# An antibody against a basic loop of ribosome-binding factor A

A binding site that places positive charges beside nonpolar surface poses a chemical problem. Lysine and arginine are costly to pull out of water unless they find polar partners, while hydrophobic side chains need a close fit. The target here, ribosome-binding factor A from Synergistota (possibly a single domain of it), offered such a site on a short loop and the surrounding helices. All structures and outcomes were computed, so each change in binding is a prediction rather than a measurement.

Target sequence: MATYRIDRINKEFLRLISEMLQTRIKRAEAAEAVLTRVSVSRDLSYAKVFYTLIDQDGREKVQAVLDSAAGPLRSMLGKEMHLRTIPELHFCYDDSENKARAMDELLDRVAELDARQKAERDARQ

Starting antibody Fv: VH: EVQLVESGGGLVQPGGSLRLSCATSGYTFSTYIFHWVRQAPGKGLEWVASIFAINGKANYNQRFKGRFTISLDKSKRTAYLQMNSLRAEDTAVYYCASDNYDDDAYWGQGTLVTVSS VL: DIQMTQSPSSLSASVGDRVTITCRASQSLYLAGRNELHWYQQKPGKAPKVLISYASRLQSGVPSRFSGSGSGTDFTLTISSLQPEDFATYYCQHDFLLLLTFGQGTKVEIK

The two are predicted to dock like this:
Amino acid sequence: MATYRIDRINKEFLRLISEMLQTRIKRAEAAEAVLTRVSVSRDLSYAKVFYTLIDQDGREKVQAVLDSAAGPLRSMLGKEMHLRTIPELHFCYDDSENKARAMDELLDRVAELDARQKAERDARQ
Amino acid sequence: EVQLVESGGGLVQPGGSLRLSCATSGYTFSTYIFHWVRQAPGKGLEWVASIFAINGKANYNQRFKGRFTISLDKSKRTAYLQMNSLRAEDTAVYYCASDNYDDDAYWGQGTLVTVSS
Amino acid sequence: DIQMTQSPSSLSASVGDRVTITCRASQSLYLAGRNELHWYQQKPGKAPKVLISYASRLQSGVPSRFSGSGSGTDFTLTISSLQPEDFATYYCQHDFLLLLTFGQGTKVEIK
């Protein structure tokens, strides 16, 4: 099993792509993306590159810039990492914090509803 | 308006060192890329290095990596080029230029560096 | 590295002539929705001045007789009606992936 090798590639891609977005892509949108993780397929055919934004405004513009930069970034990775196969890069918005926040809000609402139902039951008694 | 003023050029002996300054005014320093470009007498333009104000990272023409270092001082709104181990071939006018990604580039008037015995 | 080839190296033309200067890159300069190719004018003893950004965007204050065209690897600077003040050397410059290269220059002499 090549789990150690894939984990190393994921970490190196994250580091290199983050640096390249800051220093090689002449677009403010590329600098606004904060990469959260990289997931490379086992056959090295593709890599999902997850990113988030501090400011949610302009997500579509950031996505478009990242998509158009994917080819040049892949080429630069090939020169840096000396891999036989360099994965295609697919940038994916990471909405994990939004999903976690939505779950917290749901749990708070359920707790409020349970407390209201308990208070109504107690008042009948 | 954007203005760039280079300073620090002069006569220096081979093997010596010199630091060039590029004082800037008229824009938000943190959103710009700064470049040093040189021109030897009678020759074309040659890129030396760039630095990003947002994160302080730099790109170098590999011909100069190890001898020349670009840097920033955000509090003084100034970019620098530290030149070490100078050679006669480094004799040139050195220009500072800036770029805010989407707008046109701005250039200073240059400072002459002469490396001679 | 991306090689940049300007043509011609020099030219001589009369006032009023249409002048074209070409720039060829060894690979495409298209990135993130635009061409990373720019045109500069430099008069003797002066700093370079940007004329055209991103292949075709005219710099503020530059006369409309200057225009740029092309995409990918082949780019052209055109002066529609040459004026005496256009005597200068013209450079194309790319900053693809923020590594910069200038063409060798084209010297324009007014007859």

HC and LC denote the antibody's heavy and light chains, each numbered sequentially rather than by an antibody scheme. Each round made one or more replacements in the reference, the best design up to that point.

## The basic loop and CDR-L3

In the starting model, target Lys26 formed salt bridges with HC Asp99 and LC Asp95 and a hydrogen bond with LC Tyr54. HC CDR-H2 lay against target Thr23, while LC leucines reached target Ile25, Pro72 and Met76.

Round 1, HC D102P + LC L98F, ranked far worse. LC Leu98 had rested against target Thr23, Arg24 and Lys26, whereas HC Asp102, in CDR-H3, had only grazed target Arg27. The variant could not be placed reliably on the target. A rigid ring may have crowded the interface, or proline may have distorted CDR-H3, but the effects could not be separated.

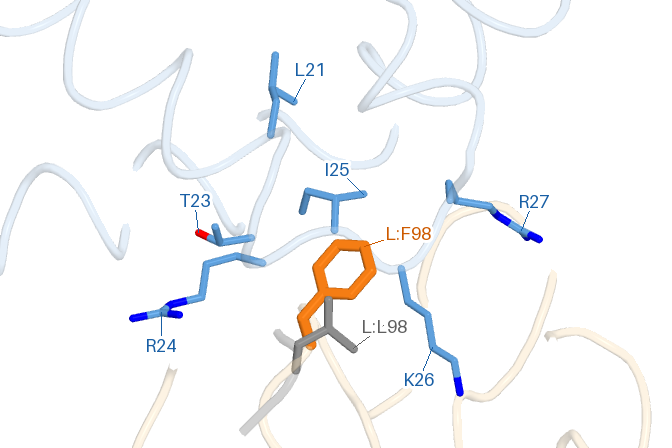
LC L98F is overlaid on the earlier design's pose near target Thr23, Arg24 and Lys26, with the old side chain gray, the new one orange and target residues blue. Here and below, any dashes link polar atoms that lie close in one sampled model; some don't hold up in repeat predictions, and the text doesn't count them.

In round 2, HC F52Y + LC L98D underperformed in silico. HC Tyr52 stayed against target Thr23, as phenylalanine had. LC Asp98 touched target Arg24 and made a backbone hydrogen bond with it, but gave up Thr23 and Lys26 and formed no salt bridge. Nearby, LC Leu31 shifted from target Pro72 toward Ser68. A carboxylate placed near basic residues does not necessarily pair with them, though either replacement could have caused the decline.

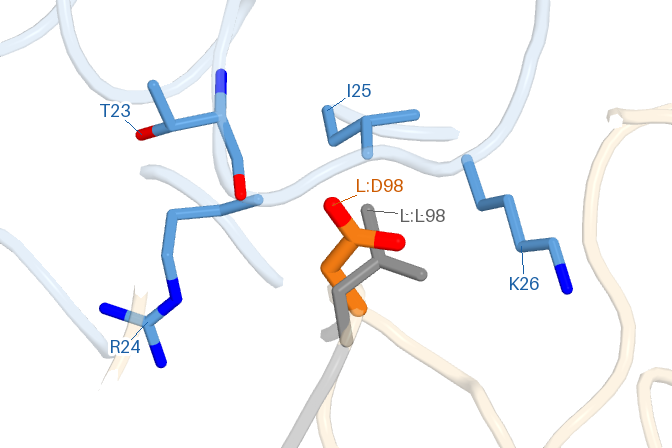
LC L98D is shown beside target Thr23, Arg24, Ile25 and Lys26.

Computed binding went down sharply in round 3, with LC D95T + LC L97H. These CDR-L3 replacements removed the aspartate paired with target Lys26 and the leucine lying against target Arg24 and Met76. No dependable binding geometry emerged. Losing a countercharge and making a nonpolar contact more polar were both plausible causes.

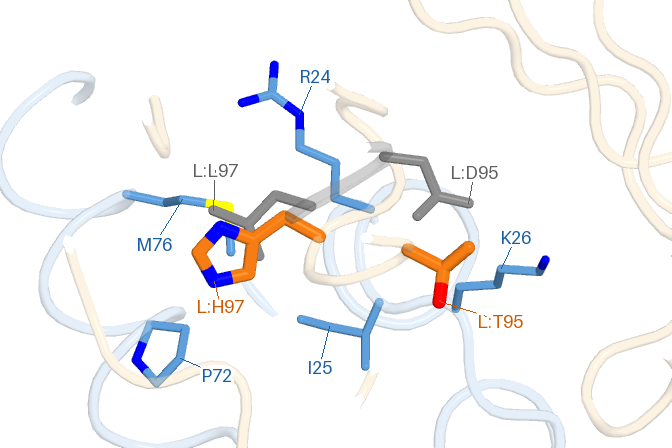
LC D95T and LC L97H appear with target Arg24, Lys26, Pro72 and Met76.

## CDR-L1

Round 4 tested LC L31H alone, and it was expected to hurt badly. Leucine had sat against target Ile25 and Pro72, and with histidine the model found no convincing arrangement of the complex. Imidazole nitrogens need hydrogen-bond partners, which this nonpolar patch probably supplied poorly.

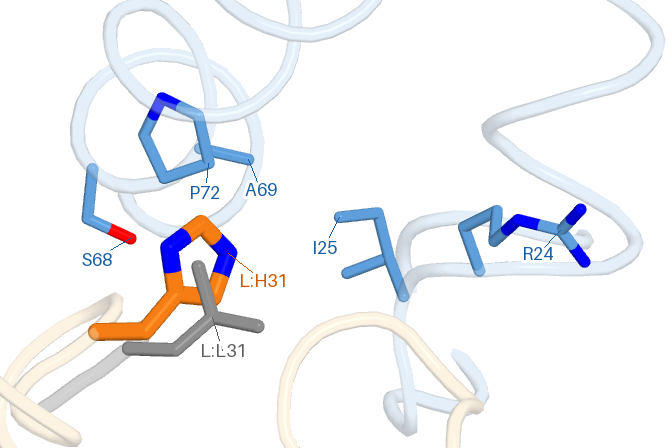
LC L31H is superimposed on the earlier design's pose near target Ile25, Ser68, Ala69 and Pro72.

LC R34L, in round 5, ranked far worse. The arginine had put a positive charge close to target Arg27, but it had also lain against that residue and hydrogen-bonded to the backbone of target Lys26. Leucine kept no consistent contact with the target. Arginine's reach and polar tip were apparently worth more than any relief from repulsion.

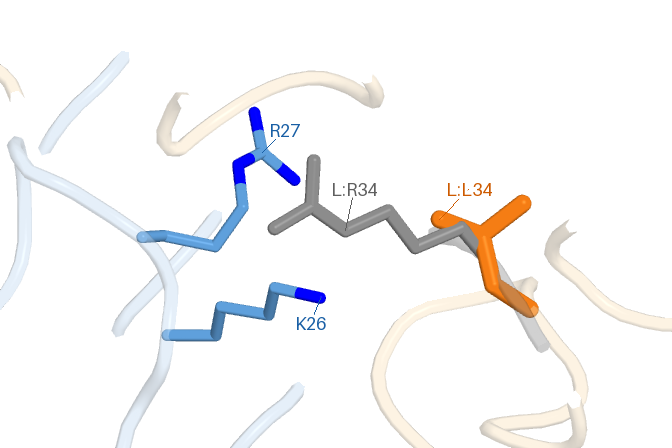
LC R34L is shown with target Lys26 and Arg27.

## The Thr23 edge and the nonpolar patch

Round 6 took HC F52Y by itself, and computed binding went down. Tyrosine kept the contact with target Thr23 and added a hydrogen bond to its backbone. Elsewhere, LC Leu99 gained target Arg24 and LC Arg34 lost its packing on target Arg27. The new bond may not have repaid the cost of taking a hydroxyl out of water. This result also meant that round 2 could not be blamed specifically on LC Asp98.

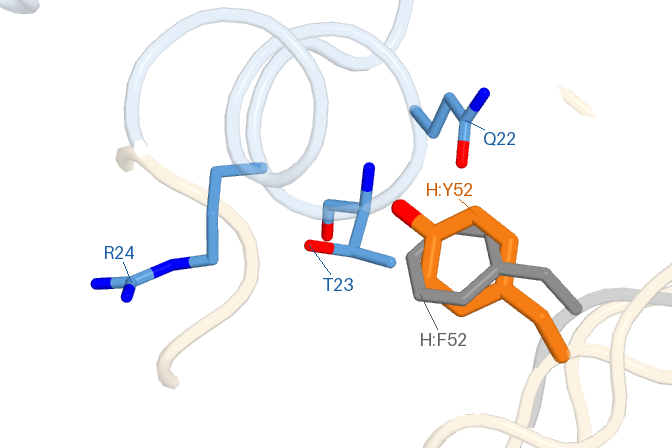
HC F52Y is drawn beside target Gln22, Thr23 and Arg24.

In round 7, LC L97I ranked worse. Where leucine had touched target Arg24 and Met76, isoleucine touched Pro72 and Met76. LC Leu31 meanwhile left Pro72 and engaged target Arg27, and HC Ile33 reached target Lys26. Moving the side-chain branch closer to the backbone seemed to rearrange neighbouring contacts, but those exchanges did not clearly explain the loss.

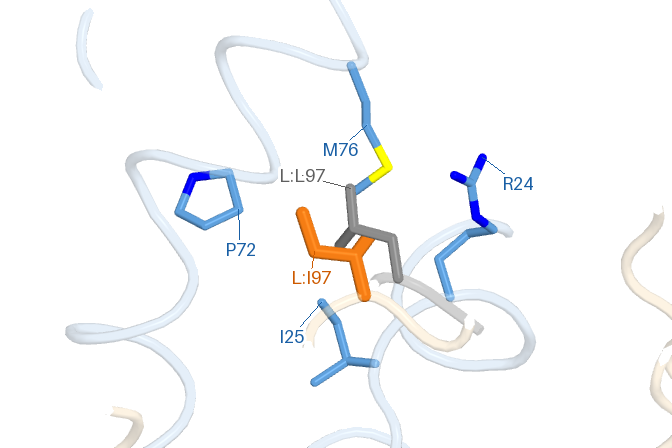
LC L97I appears with target Arg24, Ile25, Pro72 and Met76.

HC I54R + LC L31F outperformed the reference in silico in round 8. HC Ile54 had scarcely reached target Gln22, whereas the longer arginine lay against target Ala31. LC Phe31 kept leucine's contacts with target Ile25 and Pro72 and added Ala69. CDR-L3 adjusted too, with LC Leu97 trading its packing on target Arg24 for a backbone hydrogen bond.

Set beside the histidine result, this suggested that LC position 31 could accommodate a ring if it was nonpolar. Neither replacement could be credited alone, and both were carried into the new reference.

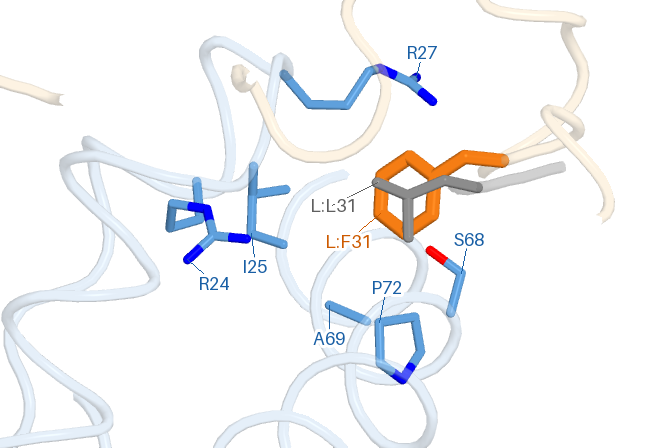
LC L31F is shown against target Ile25, Ala69 and Pro72.

Round 9, HC F52Y + LC L98R, was expected to hurt. HC Tyr52 again hydrogen-bonded to the backbone of target Thr23. LC Arg98 retained leucine's contacts with target Thr23, Arg24 and Lys26, but lost Ile25 and brought a positive charge near Lys26. Repulsion was plausible, although the tyrosine had already been unfavourable alone and might have accounted for the result.

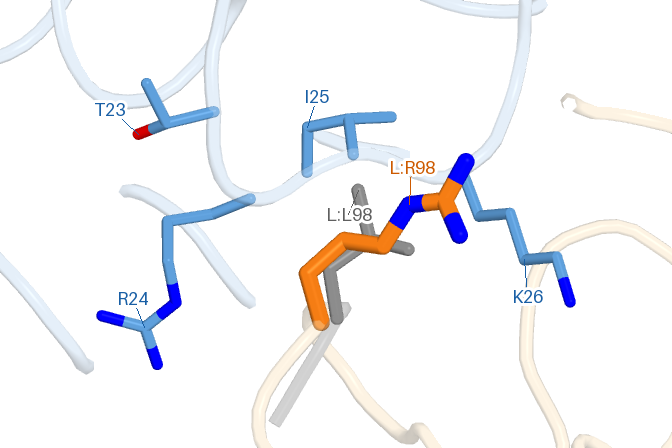
LC L98R is drawn with target Thr23, Arg24, Ile25 and Lys26.

Computed binding went up in round 10, with HC Y101Q + LC L97I. HC Tyr101, in CDR-H3, had lain across target Lys26, Arg27 and Ala28. Glutamine concentrated on Arg27, touching it and forming a hydrogen bond, as suits a neutral polar side chain beside a charged one. LC Ile97 kept the backbone bond to target Arg24 and the contacts with Pro72 and Met76, and also packed against Arg24.

HC Arg54 gained a hydrogen bond to the backbone of target Ile25, while LC Phe31 left target Pro72. LC Arg34 lost its bond to the Lys26 backbone, so that bond alone probably did not explain round 5. Since L97I had ranked worse in round 7, either glutamine outweighed it or the changed surroundings suited it better. Both replacements joined the reference.

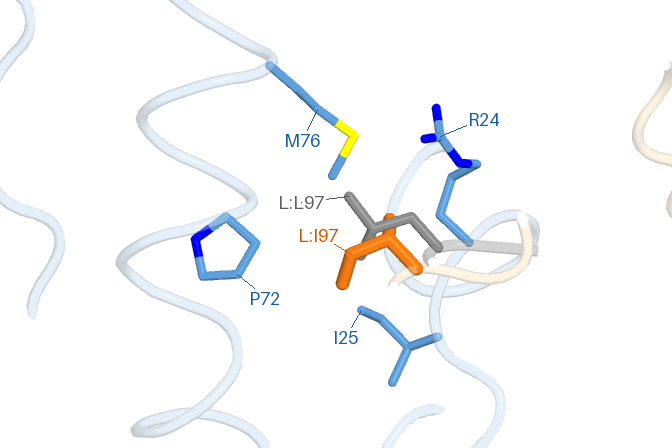
LC L97I is shown among target Arg24, Ile25, Pro72 and Met76.

## Around Arg24 and Lys26

Round 11, HC N100W + LC L98W, underperformed by a wide margin in silico. HC Asn100 had only brushed target Lys26, and LC Leu98 had rested on target Arg24. With tryptophan at both positions, the predicted placement became unreliable. Crowding was a reasonable guess, echoing round 1, but neither round isolated the aromatic at LC position 98.

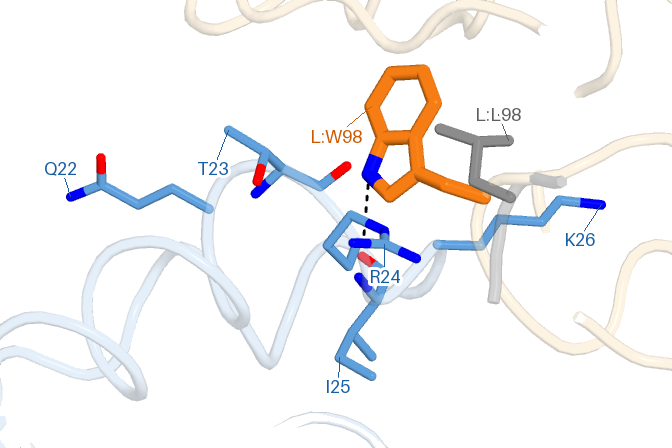
LC L98W appears near target Thr23, Arg24, Ile25 and Lys26.

HC N59R ranked worse in round 12. Asparagine had hydrogen-bonded to the backbone of target Thr23. Arginine lay against Thr23 and Arg24 without that bond and placed its charge close to Arg24, while LC Leu99 lost contact with Arg24. Exchanging a well-placed amide for a like charge probably cost more than the added packing returned.

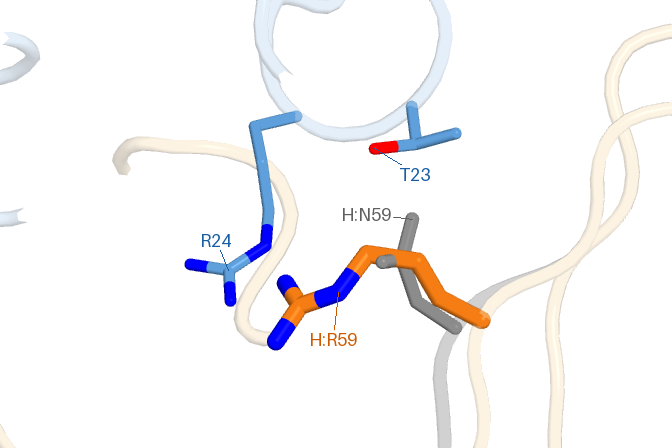
HC N59R is drawn next to target Thr23 and Arg24.

In round 13, HC D99E + LC E36D lowered computed binding steeply. HC Glu99 preserved the salt bridge to target Lys26. LC Glu36, in CDR-L1, had been at the fringe of that lysine, and the shorter aspartate had no lasting target contact. HC Gln101 also lost its packing on target Arg27. These modest changes did not account for so large a drop, though they suggested that the position of an acid mattered as well as its charge.

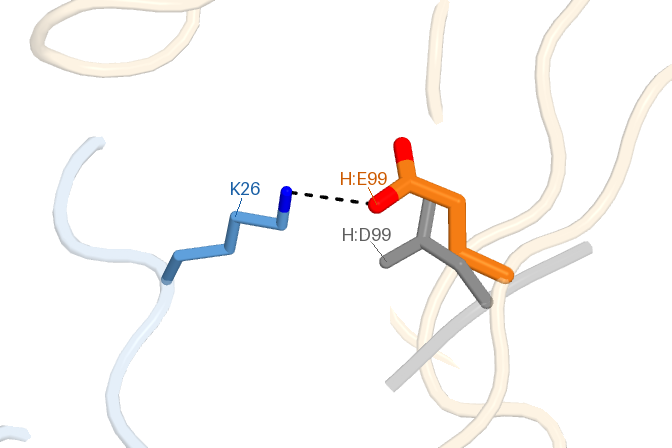
HC D99E is shown with target Lys26.

Round 14, LC D95S, was expected to hurt greatly. Serine hardly reached target Lys26, and the salt bridge from this position disappeared. HC Arg54 came off target Ala31, LC Phe31 left target Ile25, and LC Ala32 lost its backbone bond to target Arg27. New contacts, including a salt bridge from LC Asp1 to target Lys79, did not compensate. In line with round 3, LC Asp95 appeared to anchor the lysine and help position the surrounding loops.

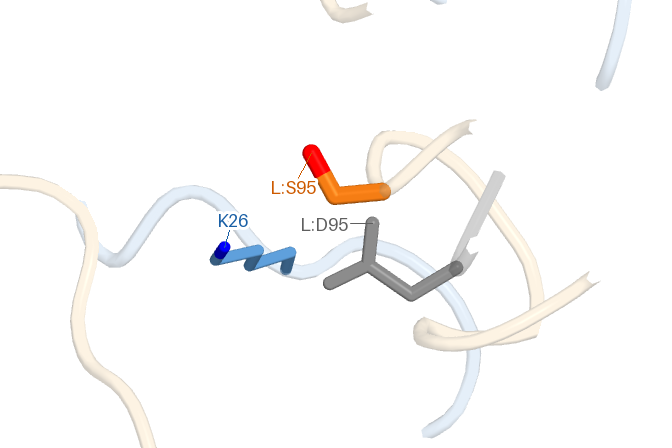
LC D95S is drawn beside target Lys26.

## The CDR-H2 rim

HC F52L ranked better in round 15 and became the reference. Phenylalanine had pressed against target Thr23 and Lys26, whereas leucine only skimmed Gln22, Thr23 and Ile25. Direct contacts therefore did not explain the gain. Given that tyrosine had fared worse, a smaller nonpolar residue may have let the neighbouring side chains settle more comfortably.

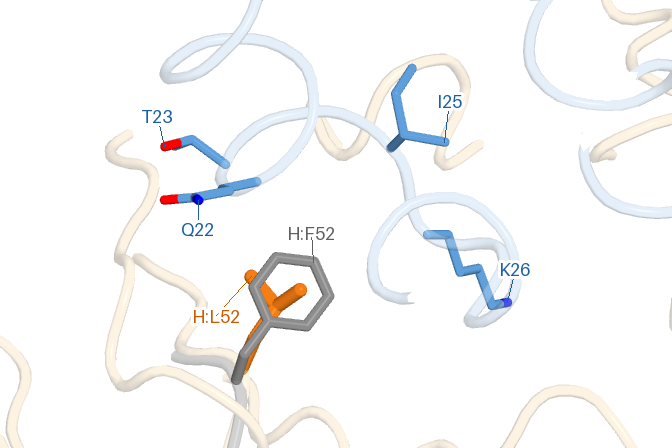
HC F52L appears with target Gln22, Thr23, Ile25 and Lys26.

## What this target wants from a binder

The best design overall carried HC F52L + HC I54R + HC Y101Q + LC L31F + LC L97I. It ranked far better than the start, and its interface was predicted with confidence.

Final antibody Fv: VH: EVQLVESGGGLVQPGGSLRLSCATSGYTFSTYIFHWVRQAPGKGLEWVASILARNGKANYNQRFKGRFTISLDKSKRTAYLQMNSLRAEDTAVYYCASDNQDDDAYWGQGTLVTVSS VL: DIQMTQSPSSLSASVGDRVTITCRASQSLYFAGRNELHWYQQKPGKAPKVLISYASRLQSGVPSRFSGSGSGTDFTLTISSLQPEDFATYYCQHDFILLLTFGQGTKVEIK

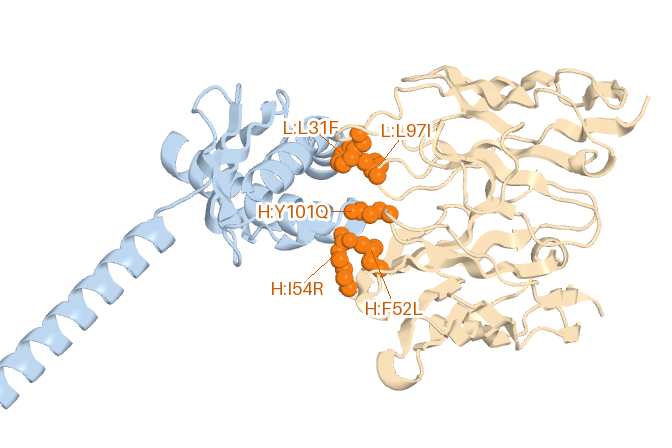
The whole final complex is shown with the target pale blue, the binder pale orange and side chains that differ from the start as orange spheres.

The predictions favored holding target Lys26 between HC Asp99 and LC Asp95, supported by a hydrogen bond from LC Tyr54. Beside that charged centre they favored nonpolar side chains: LC Phe31 against target Ile25, Val65 and Ala69, LC Ile97 against Arg24 and Pro72, and LC Leu98 against Arg24 and Lys26.

Polar side chains that reached the target's backbone completed the modelled interface, with HC Asn59 bonding to Thr23, HC Arg54 to Ile25 and Lys26, and HC Gln101 to Ala28. The predictions also favored leucine over an aromatic at HC position 52, and keeping LC Arg34 despite its nearness to target Arg27. The replacements at HC 54, HC 101, LC 31 and LC 97 had gained only in pairs, so their individual value remained uncertain.

The predictions argued against removing the charge at LC 95, or placing histidine at LC 31, leucine at LC 34, tyrosine at HC 52 or arginine at HC 59. More tentatively, because these were tested only in combination, they discouraged aromatic or charged residues at LC 98 and changes in the length of the acids around target Lys26.